# Side-chain chemistry at a nanobody interface with an aminoglycoside phosphotransferase

## The site

A surface that mixes aromatic rings, acidic side chains and exposed loop backbone poses a double problem: a binder must cover the nonpolar patches while compensating the polar groups for the water they lose. Here that surface belonged to an aminoglycoside phosphotransferase from Pseudomonadota, and the binder was a nanobody. All structures and shifts in binding came from computation, not experiment.

Target sequence: MAEWPRGWWPIENLDHRRAFREELEAEVGAGHLLKGMALDAIARRDGSDDYLFAAEDGRVAEVRLTFGNHPERPPWPEAVLYESLEAWRRSRRGDMQN

Starting nanobody: QVQLVESGGGLVQAGGSLRLSCGASGTSVRFRPAGWYRQASGKQRELVASILTSGTLLYADSVKGRFTISRDNAKNTVYLQMNSLKPEDTAVYYCKASVRARGKPAQYWGQGTQVTVSS

In silico complex, binder last:
């Protein structure tokens, strides 16, 4: 019963989740669409720097982290914000059927 | 043009140690973050250890306390010291590096080095 798209894995280690949240916070600069959002790392894409972050209000963001550990100039880190986890899963429908 | 080259793999008996090295060519490669992944036959590639740009070290639960990741910036080299090796550590080990925080982000993988732990 896999609820994750192909190639995506949940992040269950709490130290790992904290580390990725802190990296996102370091990268998000003024003017970024994620600025001011409290986000938690919930999944990672195998073989890439893509991560899924969740907000308490139910929105999720797919983010390609740079791992620069400093504010980035927009559009980096590149991010797509979804209204919900289900909306994100729908955007990955082809990956879920494989 | 960036190339990552792993070395140090081989055959070792359970309980033994190996030290893997990952070197990079190209001036745009920074080993921050840098990491080691492994793939056992028939399984998906998994994270083994990583050094984040912040200096934070991440380890898979299965290797914590036995493996140590480190970096030598002068040599632009990342190491994985593997102690107390077990047969379940048998896999192809890959080095991964991410490049350029202020330019277009990209990631690079090495071609892998085989580690075989016999009982």
């Amino acid at each position: 019963m896999a609820e994750w798209p192909r190639g995506w894995w949940p992040i269950e280690n709490l130290d790992h989740r904290r580390a990725f949240r802190e990296e996102l916070e370091a990268e998000v600069g003024a003017g970024h669409l994620l600025k001011g959002m409290a986000l938690d790392a919930i999944a990672r894409r195998d073989g890439s720097d893509d991560y899924l972050f969740a907000a308490e209000d139910g929105r999720v963001a797919e983010v390609r982290l740079t791992f620069g550990n400093h504010p980035e100039r927009p559009p980096w880190p590149e991010a797509v914000l979804y209204e919900s986890l289900e909306a994100w899963r729908r955007s990955r429908r082809g990956d879920m059927q494989n | 043009q960036v190339q990552l080259v792993e070395s140090g793999g081989g055959l070792v008996q359970a309980g033994g140690s190996l030290r893997l090295s990952c070197g990079a060519s190209g001036t745009s490669v920074r080993f921050r973050p840098a990491g080691w992944y492994r793939q056992a036959s028939g399984k998906q590639r998994e994270l083994v250890a990583s050094i984040l740009t912040s200096g934070t070290l991440l380890y898979a639960d299965s290797v914590k306390g036995r493996f140590t990741i480190s970096r030598d910036n002068a040599k632009n080299t990342v190491y994985l010291q593997m102690n107390s090796l077990k047969p379940e550590d048998t896999a192809v080990y890959y080095c991964k590096a991410s490049v350029r925080a202020r330019g277009k982000p990209a990631q690079y993988w090495g071609q892998g080095t085989q580690v075989t732990v016999s009982s």

Residues were numbered sequentially along each chain, not by an antibody scheme. In the starting model, binder Pro33 and Leu52 lay against target Phe67, and binder Leu58 rested on a target helix. From CDR3, the third antigen-binding loop, Lys96 and Ser98 engaged target Asp49. A script chose the substitutions, all in the binder, and each step was compared with the reference, the best design up to that point.

## CDR2 and the neighbouring loops

Step 1 combined proline 33 to glutamate in CDR1, leucine 58 to phenylalanine in CDR2 and arginine 102 to leucine in CDR3, and predicted affinity was lower. In the reference, Pro33 met target Phe67, Leu58 met target His16 and Phe20, and Arg102 had no consistent partner. The variant could not be placed reliably, so its contacts offered no explanation.

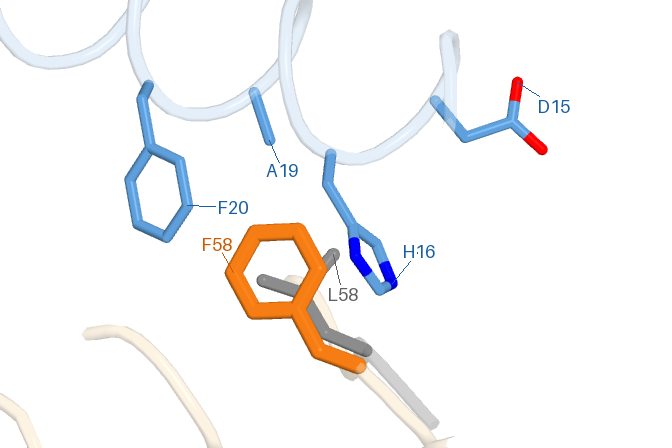
Leucine 58 to phenylalanine, with the old side chain gray, the new one orange, and target Asp15, His16, Ala19 and Phe20 blue. In every panel, a dashed line is a polar contact in that particular model; the text counts only contacts that most of the models share.

Step 2 made leucine 58 to phenylalanine alone, and computed binding went down sharply. Leucine had fitted against target His16 and Phe20, whereas phenylalanine gave no dependable complex. Both residues are hydrophobic, so the likely difficulty was shape: a broad, rigid ring may not settle on the helix as leucine did.

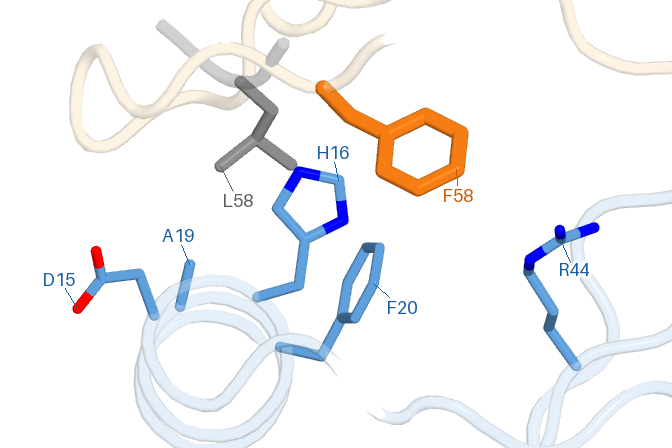
Leucine 58 to phenylalanine beside target Asp15, His16, Ala19, Phe20 and Arg44.

In step 3, serine 54 to aspartate in CDR2 and glycine 103 to asparagine in CDR3 were predicted to be very harmful together. Ser54 had only grazed target Asn69, as Gly103 had target Trp76, and the variant's position was uncertain. Such light contacts did not account for so large a loss.

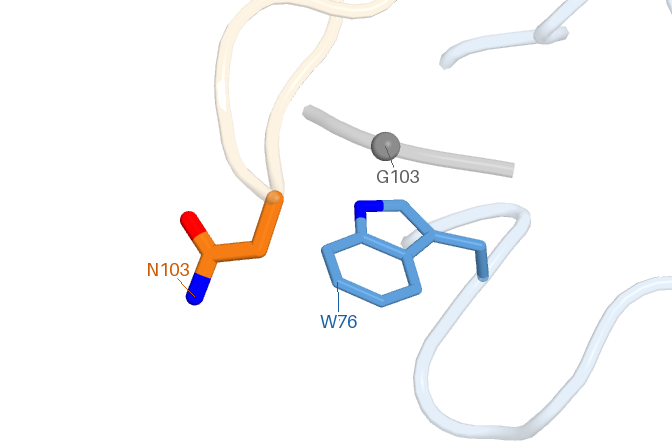
Glycine 103 to asparagine near target Trp76, with the variant overlaid on the earlier pose.

Step 4 paired leucine 58 to isoleucine with glycine 103 to phenylalanine, and predicted affinity was much lower. No reliable arrangement replaced the one in which Leu58 lay on the target helix and Gly103 skimmed target Trp76. Isoleucine branches closer to the backbone than leucine and may have fitted poorly, although its effect was not isolated.

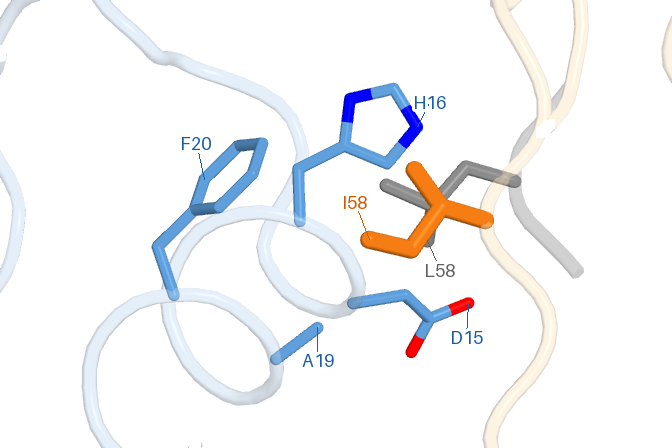
Leucine 58 to isoleucine beside target Asp15, His16, Ala19 and Phe20.

Threonine 53 to leucine in CDR2 and lysine 104 to leucine in CDR3 made up step 5, in which computed binding fell steeply. Thr53 had hydrogen-bonded to the backbone of target Phe67 and leaned on target Asn69, while Lys104 had brushed target Trp76. The variant had no well-defined binding mode. A leucine side chain cannot form that hydrogen bond, which may have contributed.

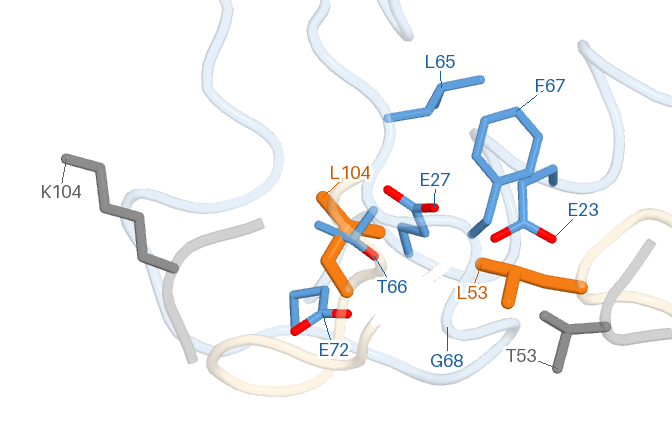
Threonine 53 to leucine and lysine 104 to leucine, overlaid on the earlier pose, with target residues including Thr66, Phe67, Gly68 and Glu72.

## CDR3

Step 6 introduced serine 98 to glycine and glycine 103 to tyrosine, a pair predicted to be harmless, with affinity about unchanged. Gly98 gave up the hydrogen bond to target Asp49, and Tyr103 made only glancing contact with target Arg73 and Trp76. Either the serine's bond was dispensable or the two effects cancelled. The starting design remained the reference.

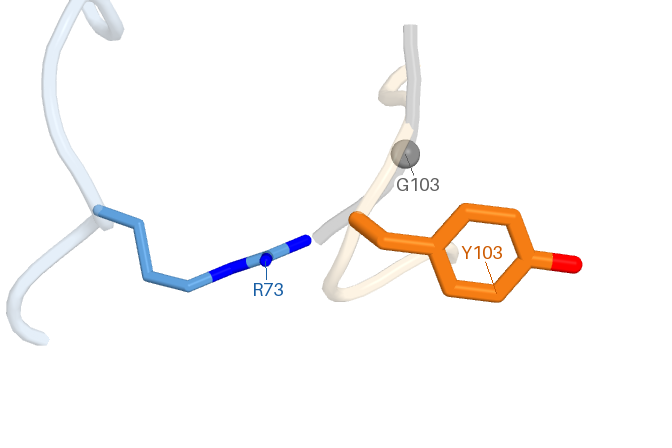
Glycine 103 to tyrosine near target Arg73.

Step 7 changed alanine 101 to leucine, and predicted affinity was higher. Neither residue held a lasting contact with the target, although binder Leu58 now also reached target Ala19. The contacts did not directly explain the gain, and an effect on the shape of CDR3 was only a possibility. Leu101 was carried forward in the new reference.

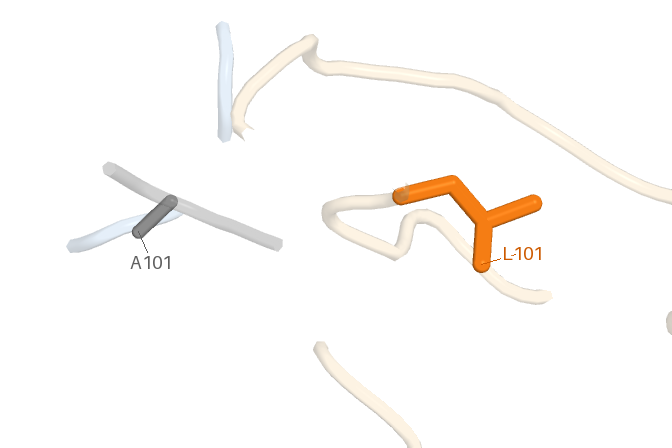
Alanine 101 to leucine, with the old binder overlaid on the new pose and no target residue near enough to draw.

## Around target Phe67 and the helix

In step 8, serine 28 to threonine in CDR1, proline 33 to glycine and threonine 53 to serine were jointly predicted to be harmful. Position 28 had no stable partner before or after. Gly33 lost proline's contact with target Phe67, and Ser53 merely skirted target Phe67, Gly68 and Asn69, without threonine's hydrogen bond. Elsewhere, binder Arg32 bonded to target His70, binder Trp109 bonded to the backbone of target Gly47, and binder Lys104 settled on target Trp76. These gains apparently did not offset the looser cover from smaller side chains.

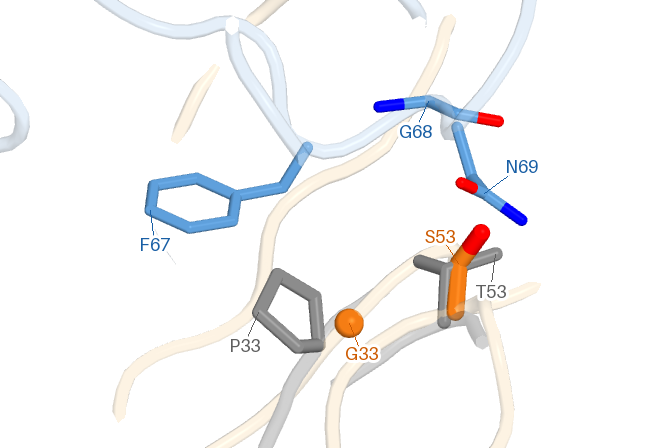
Threonine 53 to serine and proline 33 to glycine beside target Phe67, Gly68 and Asn69.

With tyrosine 59 to asparagine in CDR2 and serine 98 to arginine, computed binding went down in step 9. Position 59 kept its hydrogen bond to target His16, which used the binder's backbone. Arg98 formed a salt bridge with target Asp49 and lay against target Phe67, but binder Pro33 lost that ring and binder Leu58 lost target Ala19. The long arginine may have crowded the interface despite its complementary charge, though removing the tyrosine could also have mattered.

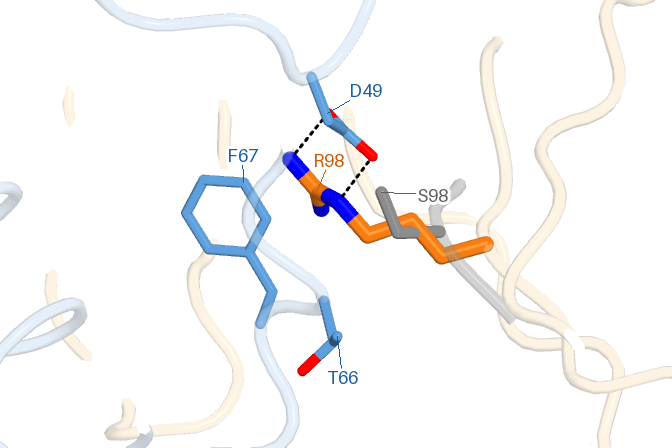
Serine 98 to arginine among target Asp49, Thr66 and Phe67.

Step 10 combined arginine 32 to tyrosine in CDR1, leucine 58 to isoleucine and tyrosine 59 to methionine, and predicted affinity was far lower. In the reference, Arg32 lightly touched target Phe67, while Leu58 and the backbone of Tyr59 held the target helix. The variant yielded no trustworthy placement. Its overlap with step 4 cast suspicion on Ile58 without proving it responsible.

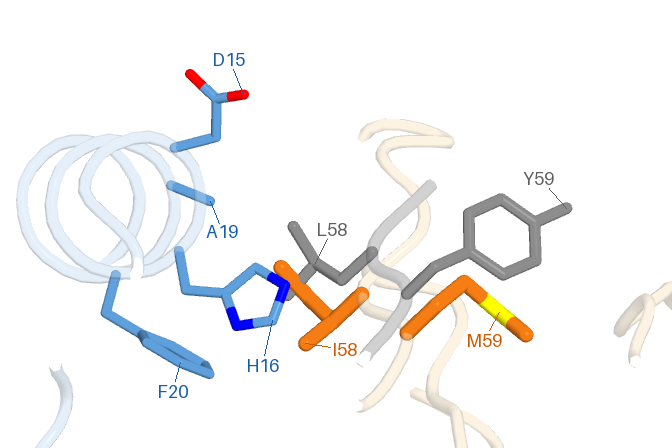
Leucine 58 to isoleucine and tyrosine 59 to methionine beside target Asp15, His16, Ala19 and Phe20.

Step 11 brought together arginine 32 to glutamine, proline 33 to glutamate and threonine 53 to lysine, and computed binding went up. Gln32 made firmer contact with target Phe67, and Glu33 lay against the ring as proline had. Lys53 ran along target Gly68 and Asn69, moving the backbone hydrogen bond from target Phe67 to Gly68. Long polar side chains plausibly suited this loop because their methylene groups can pack while their tips bond or stay hydrated.

Binder Ser98 also gained contact with target Phe67. In the framework, Arg45 formed a salt bridge with target Asp46, and Gln44 lost its hydrogen bond to target Trp9. All three substitutions entered the reference, with their separate contributions unknown.

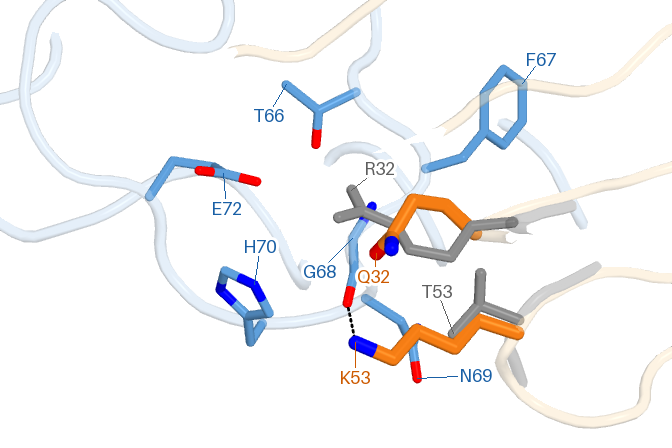
Threonine 53 to lysine and arginine 32 to glutamine beside target residues Thr66 through His70 and Glu72.

## The helix and the acidic loops

In step 12, leucine 58 to tyrosine with arginine 100 to leucine in CDR3 was predicted to be strongly harmful. Leu58 had covered target His16, Ala19 and Phe20, and Arg100 had formed a salt bridge with target Glu72. No convincing complex emerged. A ring at position 58 recalled step 2, but the lost charge pair was also a plausible cause.

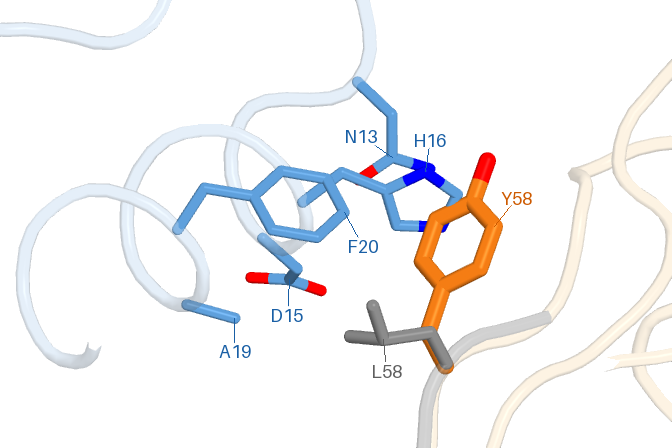
Leucine 58 to tyrosine, overlaid on the earlier pose, near target Asn13, Asp15, His16, Ala19 and Phe20.

Step 13 changed arginine 100 to histidine and proline 105 to leucine, both in CDR3, and predicted affinity was much lower. Histidine, shorter and mostly neutral, did not keep the salt bridge to target Glu72. Leu105 retained proline's contact with target Thr66 but exchanged target Trp76 for Arg64. Binder Lys53 also lost its packing against target Asn69, and binder Ser98 against target Phe67, suggesting a disturbance beyond the substituted sites.

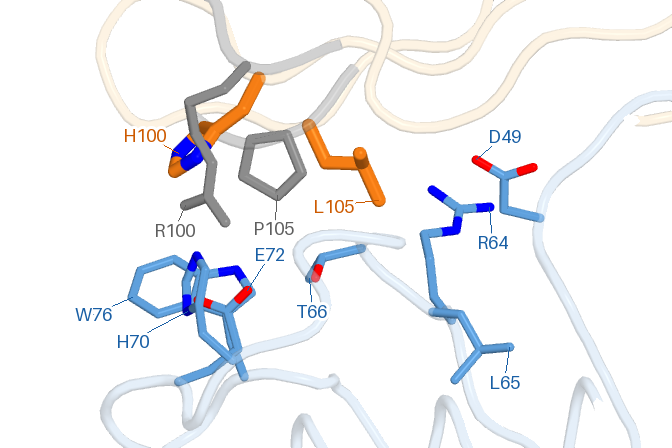
Proline 105 to leucine and arginine 100 to histidine, with target residues including Arg64, Thr66, Glu72 and Trp76.

Lysine 53 to histidine, the sole substitution in step 14, was predicted to be harmful. His53 still lay against target Gly68 and Asn69 but lacked the hydrogen bond to the Gly68 backbone. Packing alone therefore seemed a poorer option, and lysine's flexible reach or charge probably mattered.

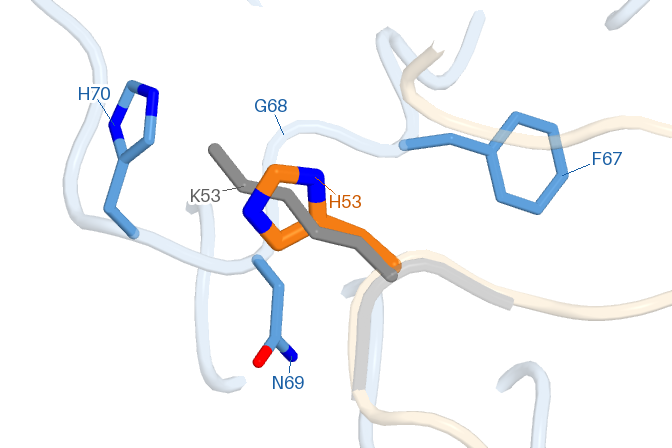
Lysine 53 to histidine beside target Phe67, Gly68, Asn69 and His70.

Step 15 paired glutamine 32 to arginine with glutamine 107 to serine in CDR3, and predicted affinity was higher. Where Gln32 had simply rested on target Phe67, Arg32 covered target Phe67 and Gly68, hydrogen-bonded to the backbone of target Thr66 and formed a salt bridge with target Glu72. Ser107 bonded to target Asp49, replacing glutamine's bond to the backbone of target Gly47 and its packing against target Ser48 and Asp49.

Arg32 was the starting residue and had earlier made little contact, so its new surroundings, including binder Glu33 and Lys53, may have repositioned it. Both substitutions were carried forward, and neither could be credited alone.

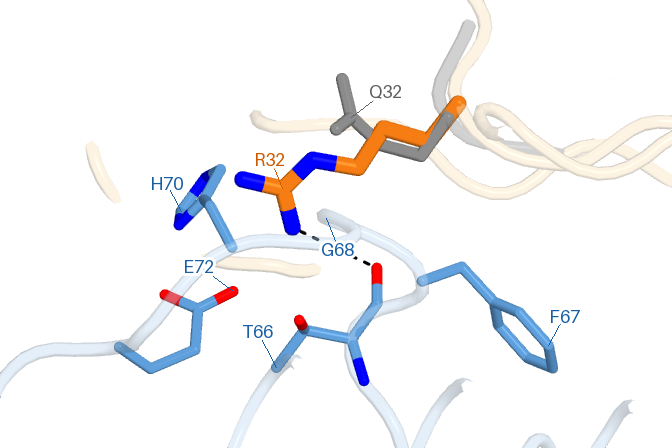
Glutamine 32 to arginine among target Thr66, Phe67, Gly68, His70 and Glu72.

Lysine 53 to arginine, serine 54 to arginine and serine 98 to aspartate followed in step 16, and computed binding dropped heavily. Lys53 had bonded to target Gly68, Ser54 had grazed target Asn69, and Ser98 had engaged target Asp49 and Phe67. The variant's orientation was unresolved. Crowding by adjacent arginines or repulsion between the aspartates could have been responsible.

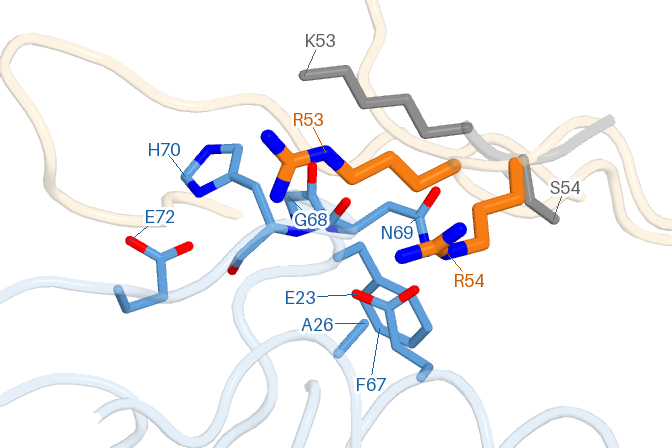
Lysine 53 to arginine and serine 54 to arginine, overlaid on the earlier pose, with target residues including Glu23, Phe67, Gly68 and Asn69.

Step 17 made serine 98 to aspartate alone, and predicted affinity was far lower. Serine had hydrogen-bonded to target Asp49 while touching target Phe67, whereas aspartate gave no reliable complex. The likeliest reason was that a carboxylate, unable to donate that bond, would face another negative charge at close range.

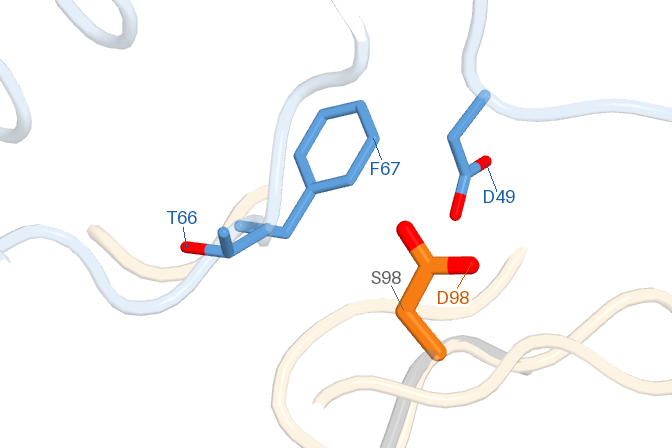
Serine 98 to aspartate, overlaid on the earlier pose, near target Asp49, Thr66 and Phe67.

## The interface as a whole

The best design was the reference from step 15, with a confidently modelled interface and far higher predicted affinity than the start. Its net substitutions were proline 33 to glutamate, threonine 53 to lysine, alanine 101 to leucine and glutamine 107 to serine.

Final nanobody: QVQLVESGGGLVQAGGSLRLSCGASGTSVRFREAGWYRQASGKQRELVASILKSGTLLYADSVKGRFTISRDNAKNTVYLQMNSLKPEDTAVYYCKASVRLRGKPASYWGQGTQVTVSS

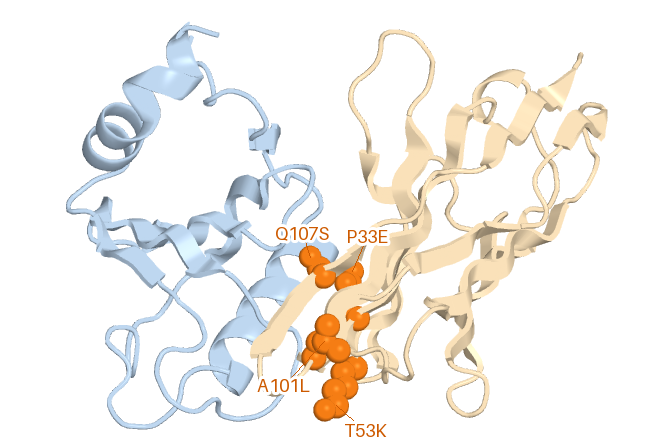
The final complex, with the target pale blue, the binder pale orange and the side chains that differ from the start as orange spheres.

Around target Phe67, the predictions favored side chains that covered the ring and bonded to the nearby backbone. Binder Arg32, Glu33 and Leu52 supplied the cover, and Arg32 and Lys53 served as long, positive hydrogen-bond donors. On the target helix, they favored leucine at binder position 58. Target Asp49 was met by binder Lys96 and the small hydroxyl side chains of Ser98 and Ser107, and target Trp76 by binder Lys104 and Pro105. Binder Leu101 was favored without a direct contact. Framework residues Tyr37, Gln44, Arg45, Asp61 and Trp109 completed the interface but were never varied.

The clearest things to avoid in the binder, each tested alone, were phenylalanine at 58, aspartate at 98 and, less severely, histidine at 53. The penalty for an acid appeared to be local, since binder Glu33 was accommodated close to target Asp49. On the weaker evidence of combined substitutions, the predictions also disfavored isoleucine or tyrosine at 58, arginine at 98, smaller side chains at 33 and 53, and the replacement of binder Arg100 and Pro105.